# Mutating a minibinder against a DUF2288 protein

The target was a DUF2288 domain-containing protein from Desulfuromonadia.

Target sequence: MALREELAASVDEARWEWMRAHLERGGLIVVAADLDLAWAGERVAADDAATVGGWIESGKLAKPSTEQIAAWDAASDKRFRMLIVSPYILVQEME

Starting minibinder sequence: QTFEEKVAIELTKKLYNQIKEFGRIDLNLFRSYRKKYRKAKSMLTQIQLAFMFAEDNPKLLDSVDIENLTFKKVKEWVEYVLSKQ

Backbone model:
Amino acid sequence: MALREELAASVDEARWEWMRAHLERGGLIVVAADLDLAWAGERVAADDAATVGGWIESGKLAKPSTEQIAAWDAASDKRFRMLIVSPYILVQEME
Amino acid sequence: QTFEEKVAIELTKKLYNQIKEFGRIDLNLFRSYRKKYRKAKSMLTQIQLAFMFAEDNPKLLDSVDIENLTFKKVKEWVEYVLSKQ
Repeated sequence: MALREELAASVDEARWEWMRAHLERGGLIVVAADLDLAWAGERVAADDAATVGGWIESGKLAKPSTEQIAAWDAASDKRFRMLIVSPYILVQEME
Repeated sequence: QTFEEKVAIELTKKLYNQIKEFGRIDLNLFRSYRKKYRKAKSMLTQIQLAFMFAEDNPKLLDSVDIENLTFKKVKEWVEYVLSKQ
């Protein structure tokens, strides 16, 4: 099975409260809604610096902002698509 | 107890032992369990997130009753770790 297909099978639905503790480790990465999560995970795992760097520069990959964290703390039923590519946890808001 | 509960207990024991013996976890173990036991996916994810902390701070394992581990104890430990860190 190709790595991207394997990662796609590993994408899970997650709640903010499960992931919040990982903010302090600095491993949470927010992935833009228009970017396929499994593809982003594959490029991160492959250490594709050019592609990943381009996403960071364009804002498609970013650490959670203070405003996002505050909103998620206030929305107890918020759900995410989540993919762990250790040490990173890649997350996308659902809705 | 259900099959999914038995799987969660088994995974927790393996990860506990990996940290105790080697100081780190084998991430391929998570991938294999998630593929094989898709119905337990949510619980396996929560276990993975908790054990990422235990890898960095093995003292979190001191509160795991490994000799008498039950699914309820797995859930309680996972919730404790994820709520306190």

All structures and binding outcomes described here were computed rather than measured.

## 1. K41W

In the starting design, which was the first baseline, K41 on binder helix 3 hydrogen-bonded to the backbone of target V11 and rested against target D12. For binding, K41W was predicted to be neutral, and the baseline stayed. The tryptophan only grazed D12 and the hydrogen bond disappeared, suggesting that this bond was dispensable.

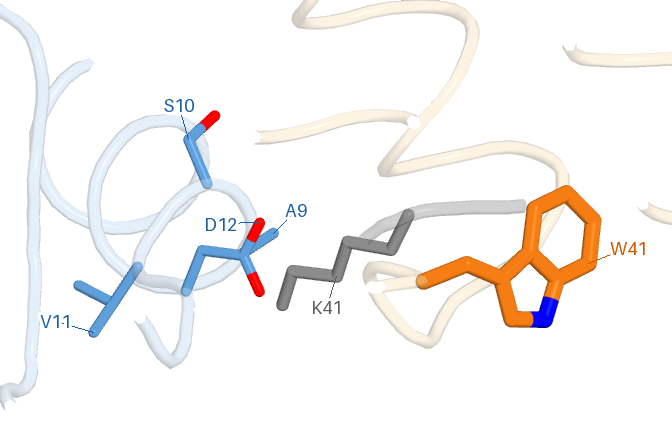
K41W near target A9, S10, V11 and D12, with the old side chain gray, the new one orange and target residues blue. Throughout, dashed lines are the polar contacts of just the one model drawn; the description keeps to bonds found in a majority of the models.

## 2. L82E

This mutation put glutamate on binder helix 5, where L82 lay against target W18. Predicted binding held steady versus the baseline. The glutamate still touched W18, and binder Q46 gained a hydrogen bond to that tryptophan. Position 82 apparently did not require a hydrophobic residue.

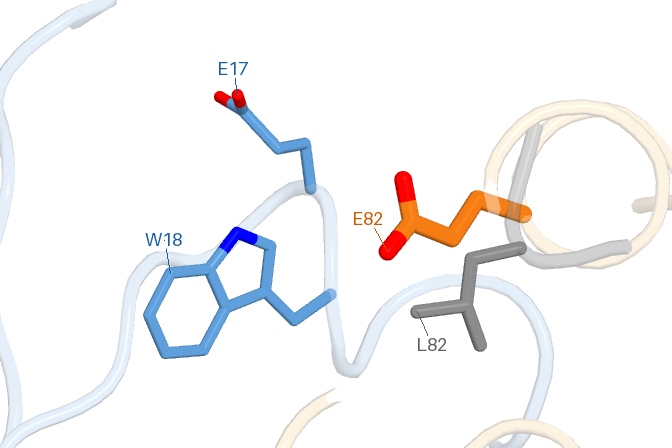
L82E beside target E17 and W18.

## 3. R31Y

R31, on binder helix 2, made only glancing contact with target L3 and E6. Following R31Y, the binder was expected to bind about as strongly as before. The tyrosine hydrogen-bonded to the backbone of target I84, while binder M52 and F53 lost contact with target H22, so gains and losses may have cancelled.

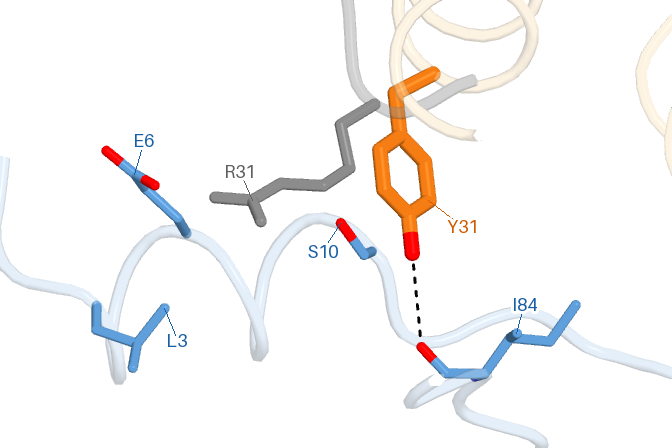
R31Y with target L3, E6, S10 and I84.

## 4. M52A

On binder helix 3, M52 nestled against target H22, I84 and I89. When it was shortened to alanine, modelled affinity was preserved. The backbone of A52 hydrogen-bonded to target R25, and binder E55 gained a hydrogen bond to target S86. Such polar contacts may have compensated for the lost packing.

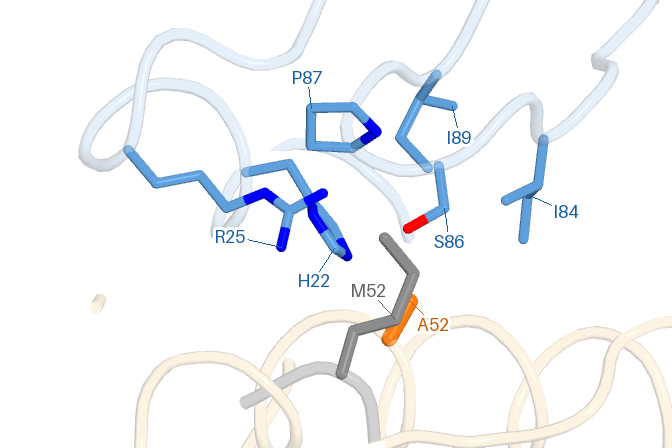
M52A among target H22, R25, I84, S86 and I89.

## 5. M52S

Here serine replaced the same methionine, which touched target H22, I84 and I89. Following M52S, predicted binding was reduced. The variant could not be placed reliably on the target. Since alanine was tolerated, the likelier problem was serine's polarity or its weaker preference for helices, rather than its small size.

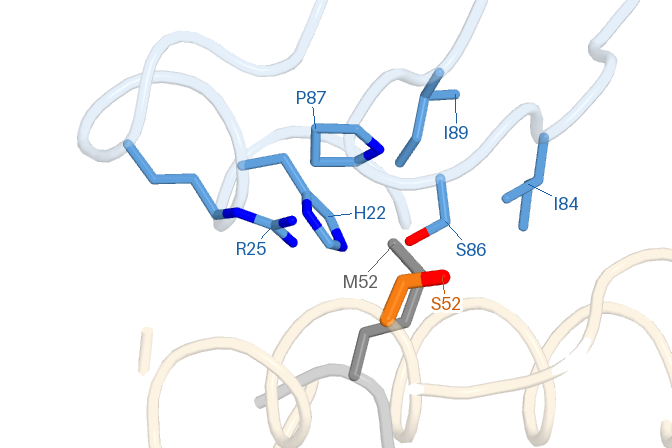
M52S with target H22, R25, I84 and I89.

## 6. L49K

L49, on binder helix 3, sat among target W18, H22, M82, I84 and I89, with its backbone hydrogen-bonded to H22. L49K was computed to be detrimental to binding. No dependable bound arrangement emerged, but burying a charge in this largely hydrophobic patch would plausibly be costly, because the charge must shed its surrounding water.

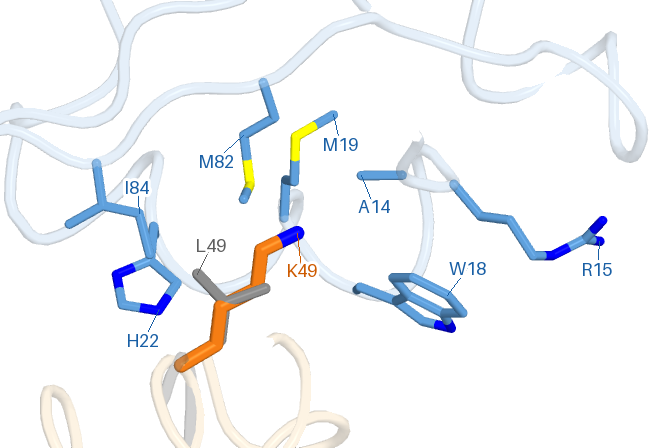
L49K, with the variant laid onto the earlier design's pose, near target W18, H22, M82 and I84.

## 7. L49F

Phenylalanine next replaced that leucine, amid target W18, H22, M82, I84 and I89. Predicted binding deteriorated versus the baseline, and the pose was again too uncertain to interpret. Hydrophobicity alone seemed insufficient: a large, rigid ring may not have fitted the space that suited a branched leucine.

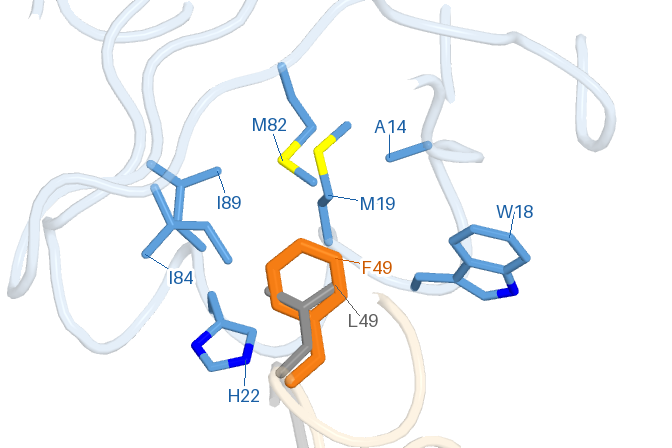
L49F among target W18, H22, M82, I84 and I89.

## 8. Q85A

The binder's terminal residue, Q85, touched target A21. After Q85A, the binder was predicted to hold the target about as firmly as before. The alanine contacted target R20 and A21, although some packing elsewhere against target H22 and R25 was lost. The glutamine's amide probably contributed little.

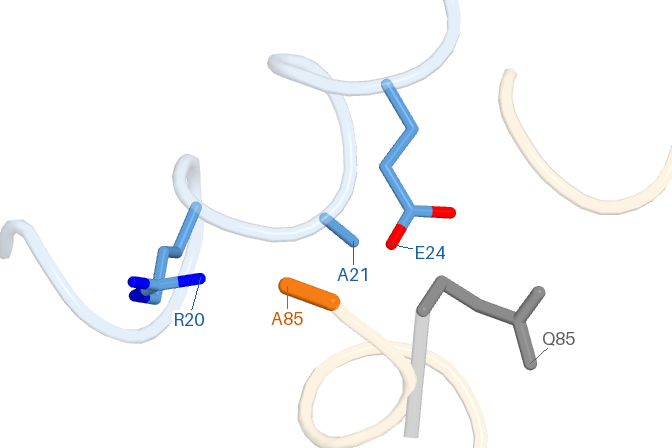
Q85A, with the old binder laid onto the new pose, near target R20, A21 and E24.

## 9. Q48Y

Q48, on binder helix 3, leaned on I84 in a target strand. With Q48Y, predicted affinity climbed sharply, and this variant became the baseline.

The tyrosine also lay against I84. Around it, binder L27 shifted its contact from target S86 to I84, binder R31 hydrogen-bonded to the I84 backbone, and binder R34 exchanged a bond to the backbone of target S10 for one to target A9. An aromatic ring probably covered the nonpolar isoleucine better than an amide had, and the rearranged neighbours may have added to the gain.

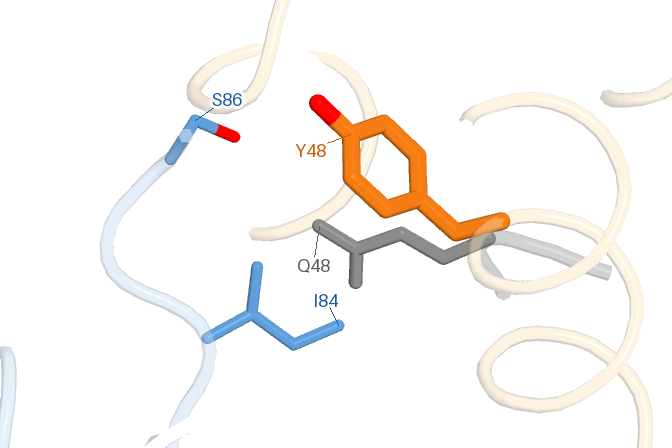
Q48Y beside target I84 and S86.

## 10. M52S

In the baseline carrying Y48, binder M52 contacted target H22, R25, I84, P87 and I89. Following M52S in this setting, computed binding was reduced. The serine hydrogen-bonded to R25, but the methionine's packing vanished and binder L49 lost contact with I84 and I89. New polar contacts apparently did not repay that loosening. Given the earlier tolerance of alanine, serine's polarity or poor helix propensity remained the likely cause.

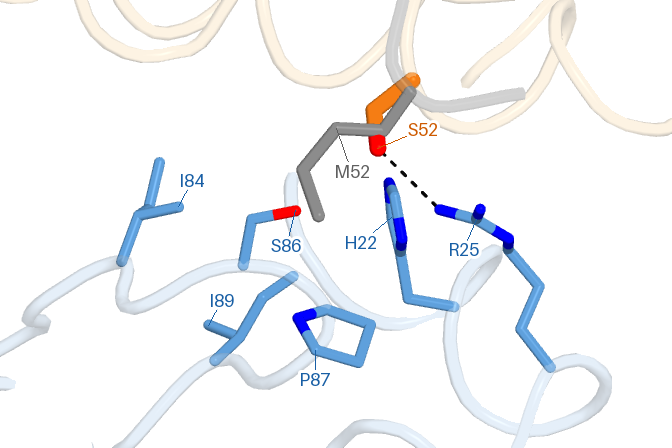
M52S near target H22, R25, I84, P87 and I89.

## 11. L82Y

Binder L82 now only skimmed E17, W18, A21 and H22 on a target helix. For binding, L82Y was predicted to be detrimental. The tyrosine settled against W18, but binder L49 and M52 lost their packing with H22, and binder T45 lost contact with target M82. A bulky ring at this edge may have displaced more useful contacts on helix 3.

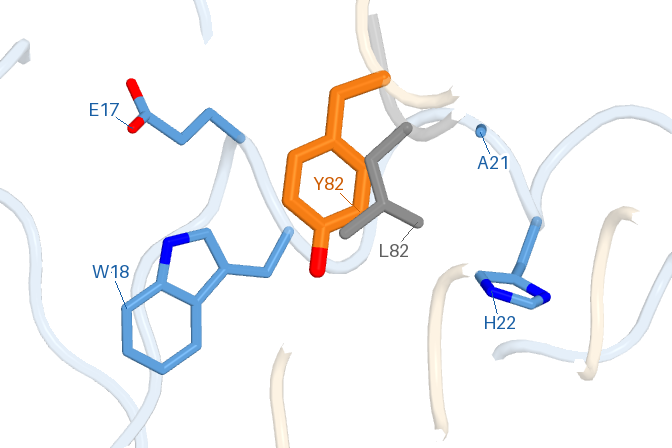
L82Y with target E17, W18, A21 and H22.

## 12. F30M

Methionine replaced F30, a binder helix 2 residue that scarcely reached target I84. Modelled binding fell below the baseline. The methionine's contact was just as marginal, while binder R34 traded its bonds to the backbone of target A9 and V11 for one to target S10. The phenylalanine may have acted indirectly, by supporting the position of helix 2.

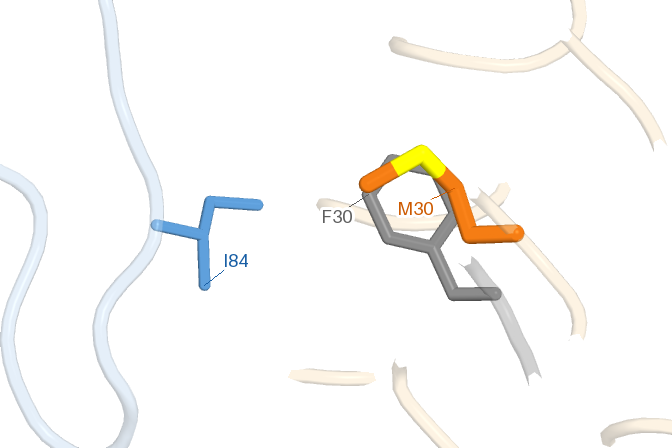
F30M near target I84.

## 13. R34Y

R34, on binder helix 2, formed a salt bridge with target D12, hydrogen-bonded to the backbone of target A9 and V11, and lay along target S10 and D12. Following R34Y, the binder was predicted to bind far more weakly.

The tyrosine kept the packing and hydrogen-bonded to D12, but the salt bridge and backbone bonds were gone, as was the bond from binder T45 to D12. A neutral hydroxyl probably could not replace arginine's guanidinium group, which combines positive charge with several hydrogen-bond donors.

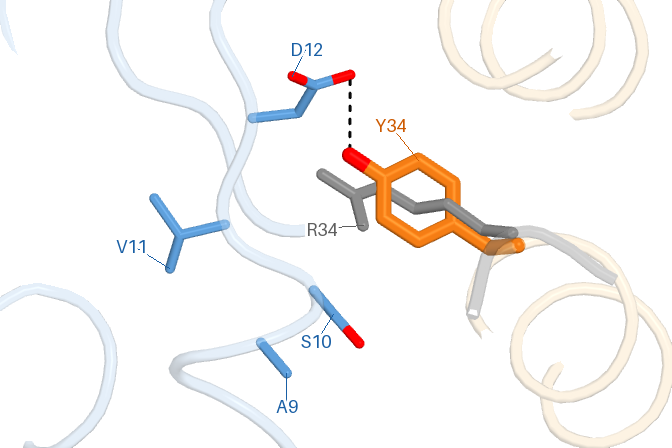
R34Y beside target A9, S10, V11 and D12.

## 14. Q46L

Q46, on binder helix 3, rested against target W18. With Q46L, computed affinity dropped steeply. The leucine still touched W18, and binder F30 even gained contact with target I84, so the contacts did not explain the loss. Facing an aromatic residue was no guarantee that a hydrophobic replacement would help.

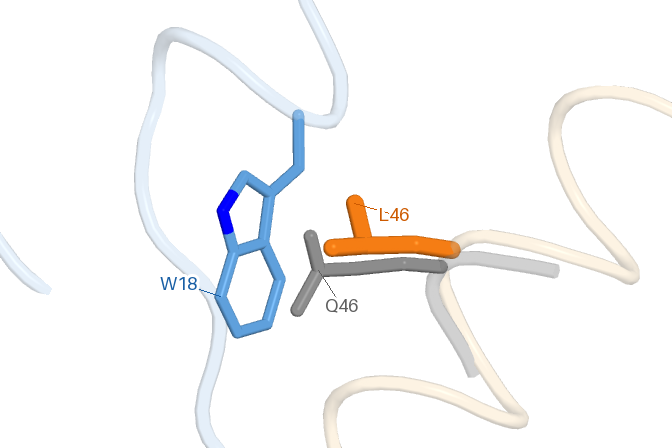
Q46L next to target W18.

## 15. K41H

In this baseline, binder K41 only brushed target D12. Following K41H, predicted binding was reduced. The histidine brushed D12 too, leaving no clear explanation in the contacts. Loss of positive charge alone was an unconvincing reason, since tryptophan had been tolerated here in the starting design.

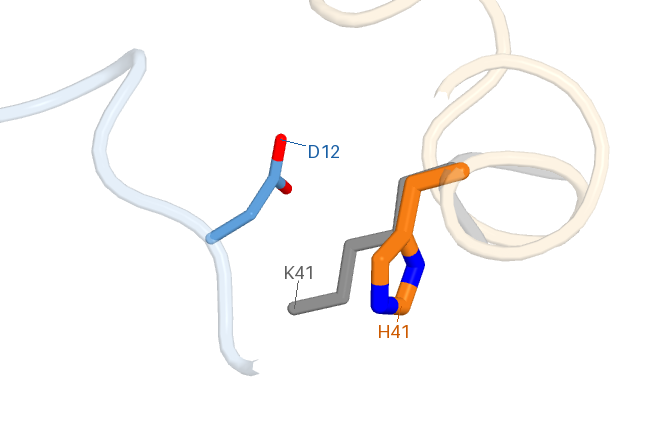
K41H near target D12.

## 16. F53L

F53, on binder helix 3, pressed against A21, H22 and R25 in a target helix. F53L was predicted to be beneficial for binding and joined Q48Y in the baseline. The leucine kept contact with A21 and H22, while both it and binder M52 no longer packed against R25. The smaller side chain may have fitted the helix surface more comfortably, despite touching less of it.

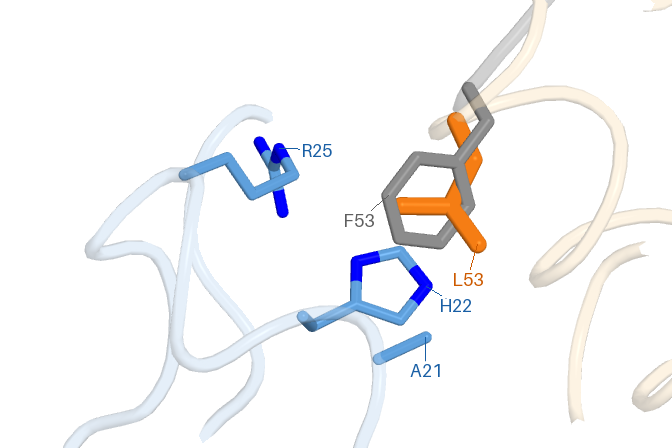
F53L with target A21, H22 and R25.

## 17. T45I

Isoleucine replaced T45 on binder helix 3, where the threonine hydrogen-bonded to target D12. Predicted binding improved over the baseline, and T45I was carried forward with Q48Y and F53L.

The isoleucine lay against target D12 and W18, and binder K41 formed a salt bridge with D12. Swapping a hydroxyl for a larger nonpolar group probably extended the hydrophobic surface facing W18, while the lysine gave the aspartate a replacement polar partner.

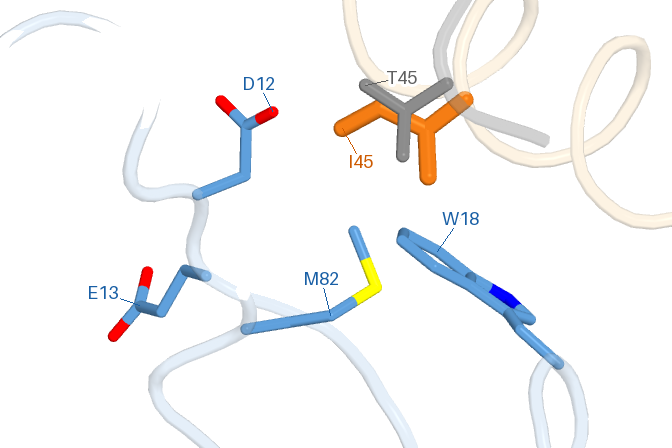
T45I among target D12, E13, W18 and M82.

## 18. I45Q

Binder I45 now spanned target D12 and W18. Following I45Q, the binder was expected to bind more weakly. The glutamine retained those contacts, reached target M82 and hydrogen-bonded to the backbone of target E13. Partly burying a flexible, polar side chain may have cost more than the added contacts returned.

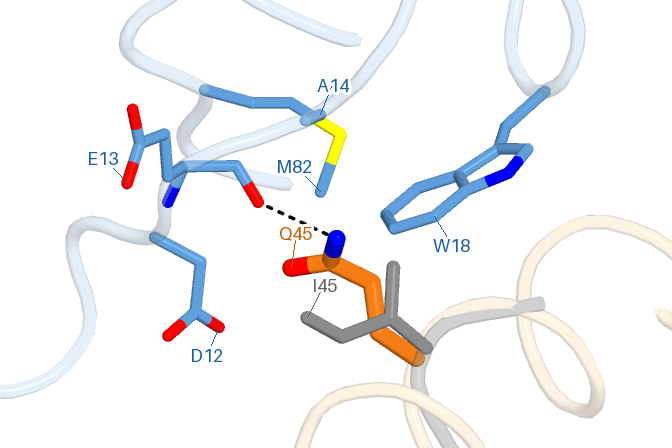
I45Q with target D12, E13, W18 and M82.

## 19. L82G

In this baseline, binder L82 rested on target W18. When L82G removed the side chain, predicted affinity was preserved, and the baseline stayed. The glycine made only faint contact with target A21, while binder L49 picked up contact with target I84. As with glutamate, the result suggested that this leucine added little.

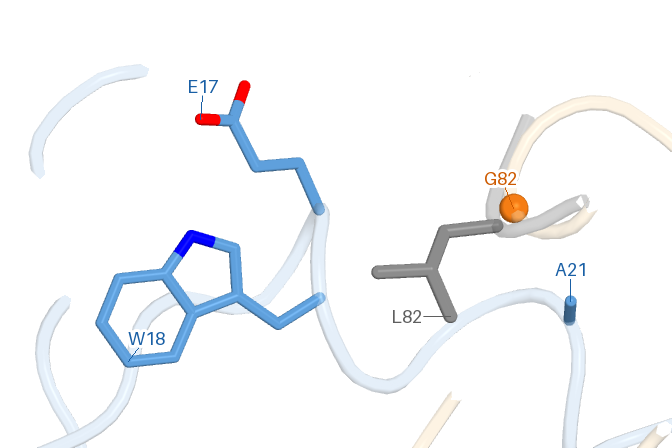
L82G near target E17, W18 and A21.

## The final design and what the target favors

The best design overall carried Q48Y, F53L and T45I. It was predicted to bind far better than the start, with a confidently modelled interface.

Final sequence: QTFEEKVAIELTKKLYNQIKEFGRIDLNLFRSYRKKYRKAKSMLIQIYLAFMLAEDNPKLLDSVDIENLTFKKVKEWVEYVLSKQ

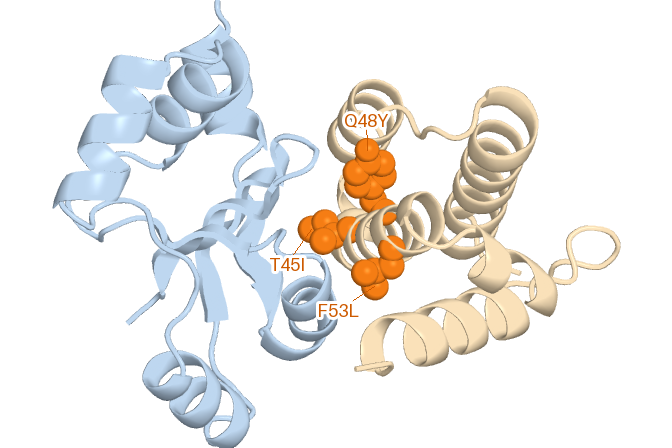
The whole final complex, with the target pale blue, the binder pale orange and side chains that differ from the start as orange spheres.

The predictions favored a well-fitted, largely hydrophobic face on binder helix 3. This meant tyrosine at 48 against target I84, isoleucine at 45 against target D12 and W18, leucine at 49 among target W18, M82 and I89, and leucine at 53 against target A21 and H22. Beside that face, they favored arginine at binder position 34 to engage target D12 and the nearby backbone.

They also favored keeping binder Q46, F30 and K41, for less clear reasons. In the starting design, binder position 52 accepted methionine or alanine, and positions 31 and 85 tolerated the changes tried. Position 82 accepted glutamate or glycine.

The binder mutations that most harmed predicted binding were R34Y and Q46L. Others to avoid were lysine or phenylalanine at 49, serine at 52, glutamine at 45, methionine at 30, histidine at 41 and tyrosine at 82. Overall, matching each site's shape and polarity appeared to matter more than accumulating contacts.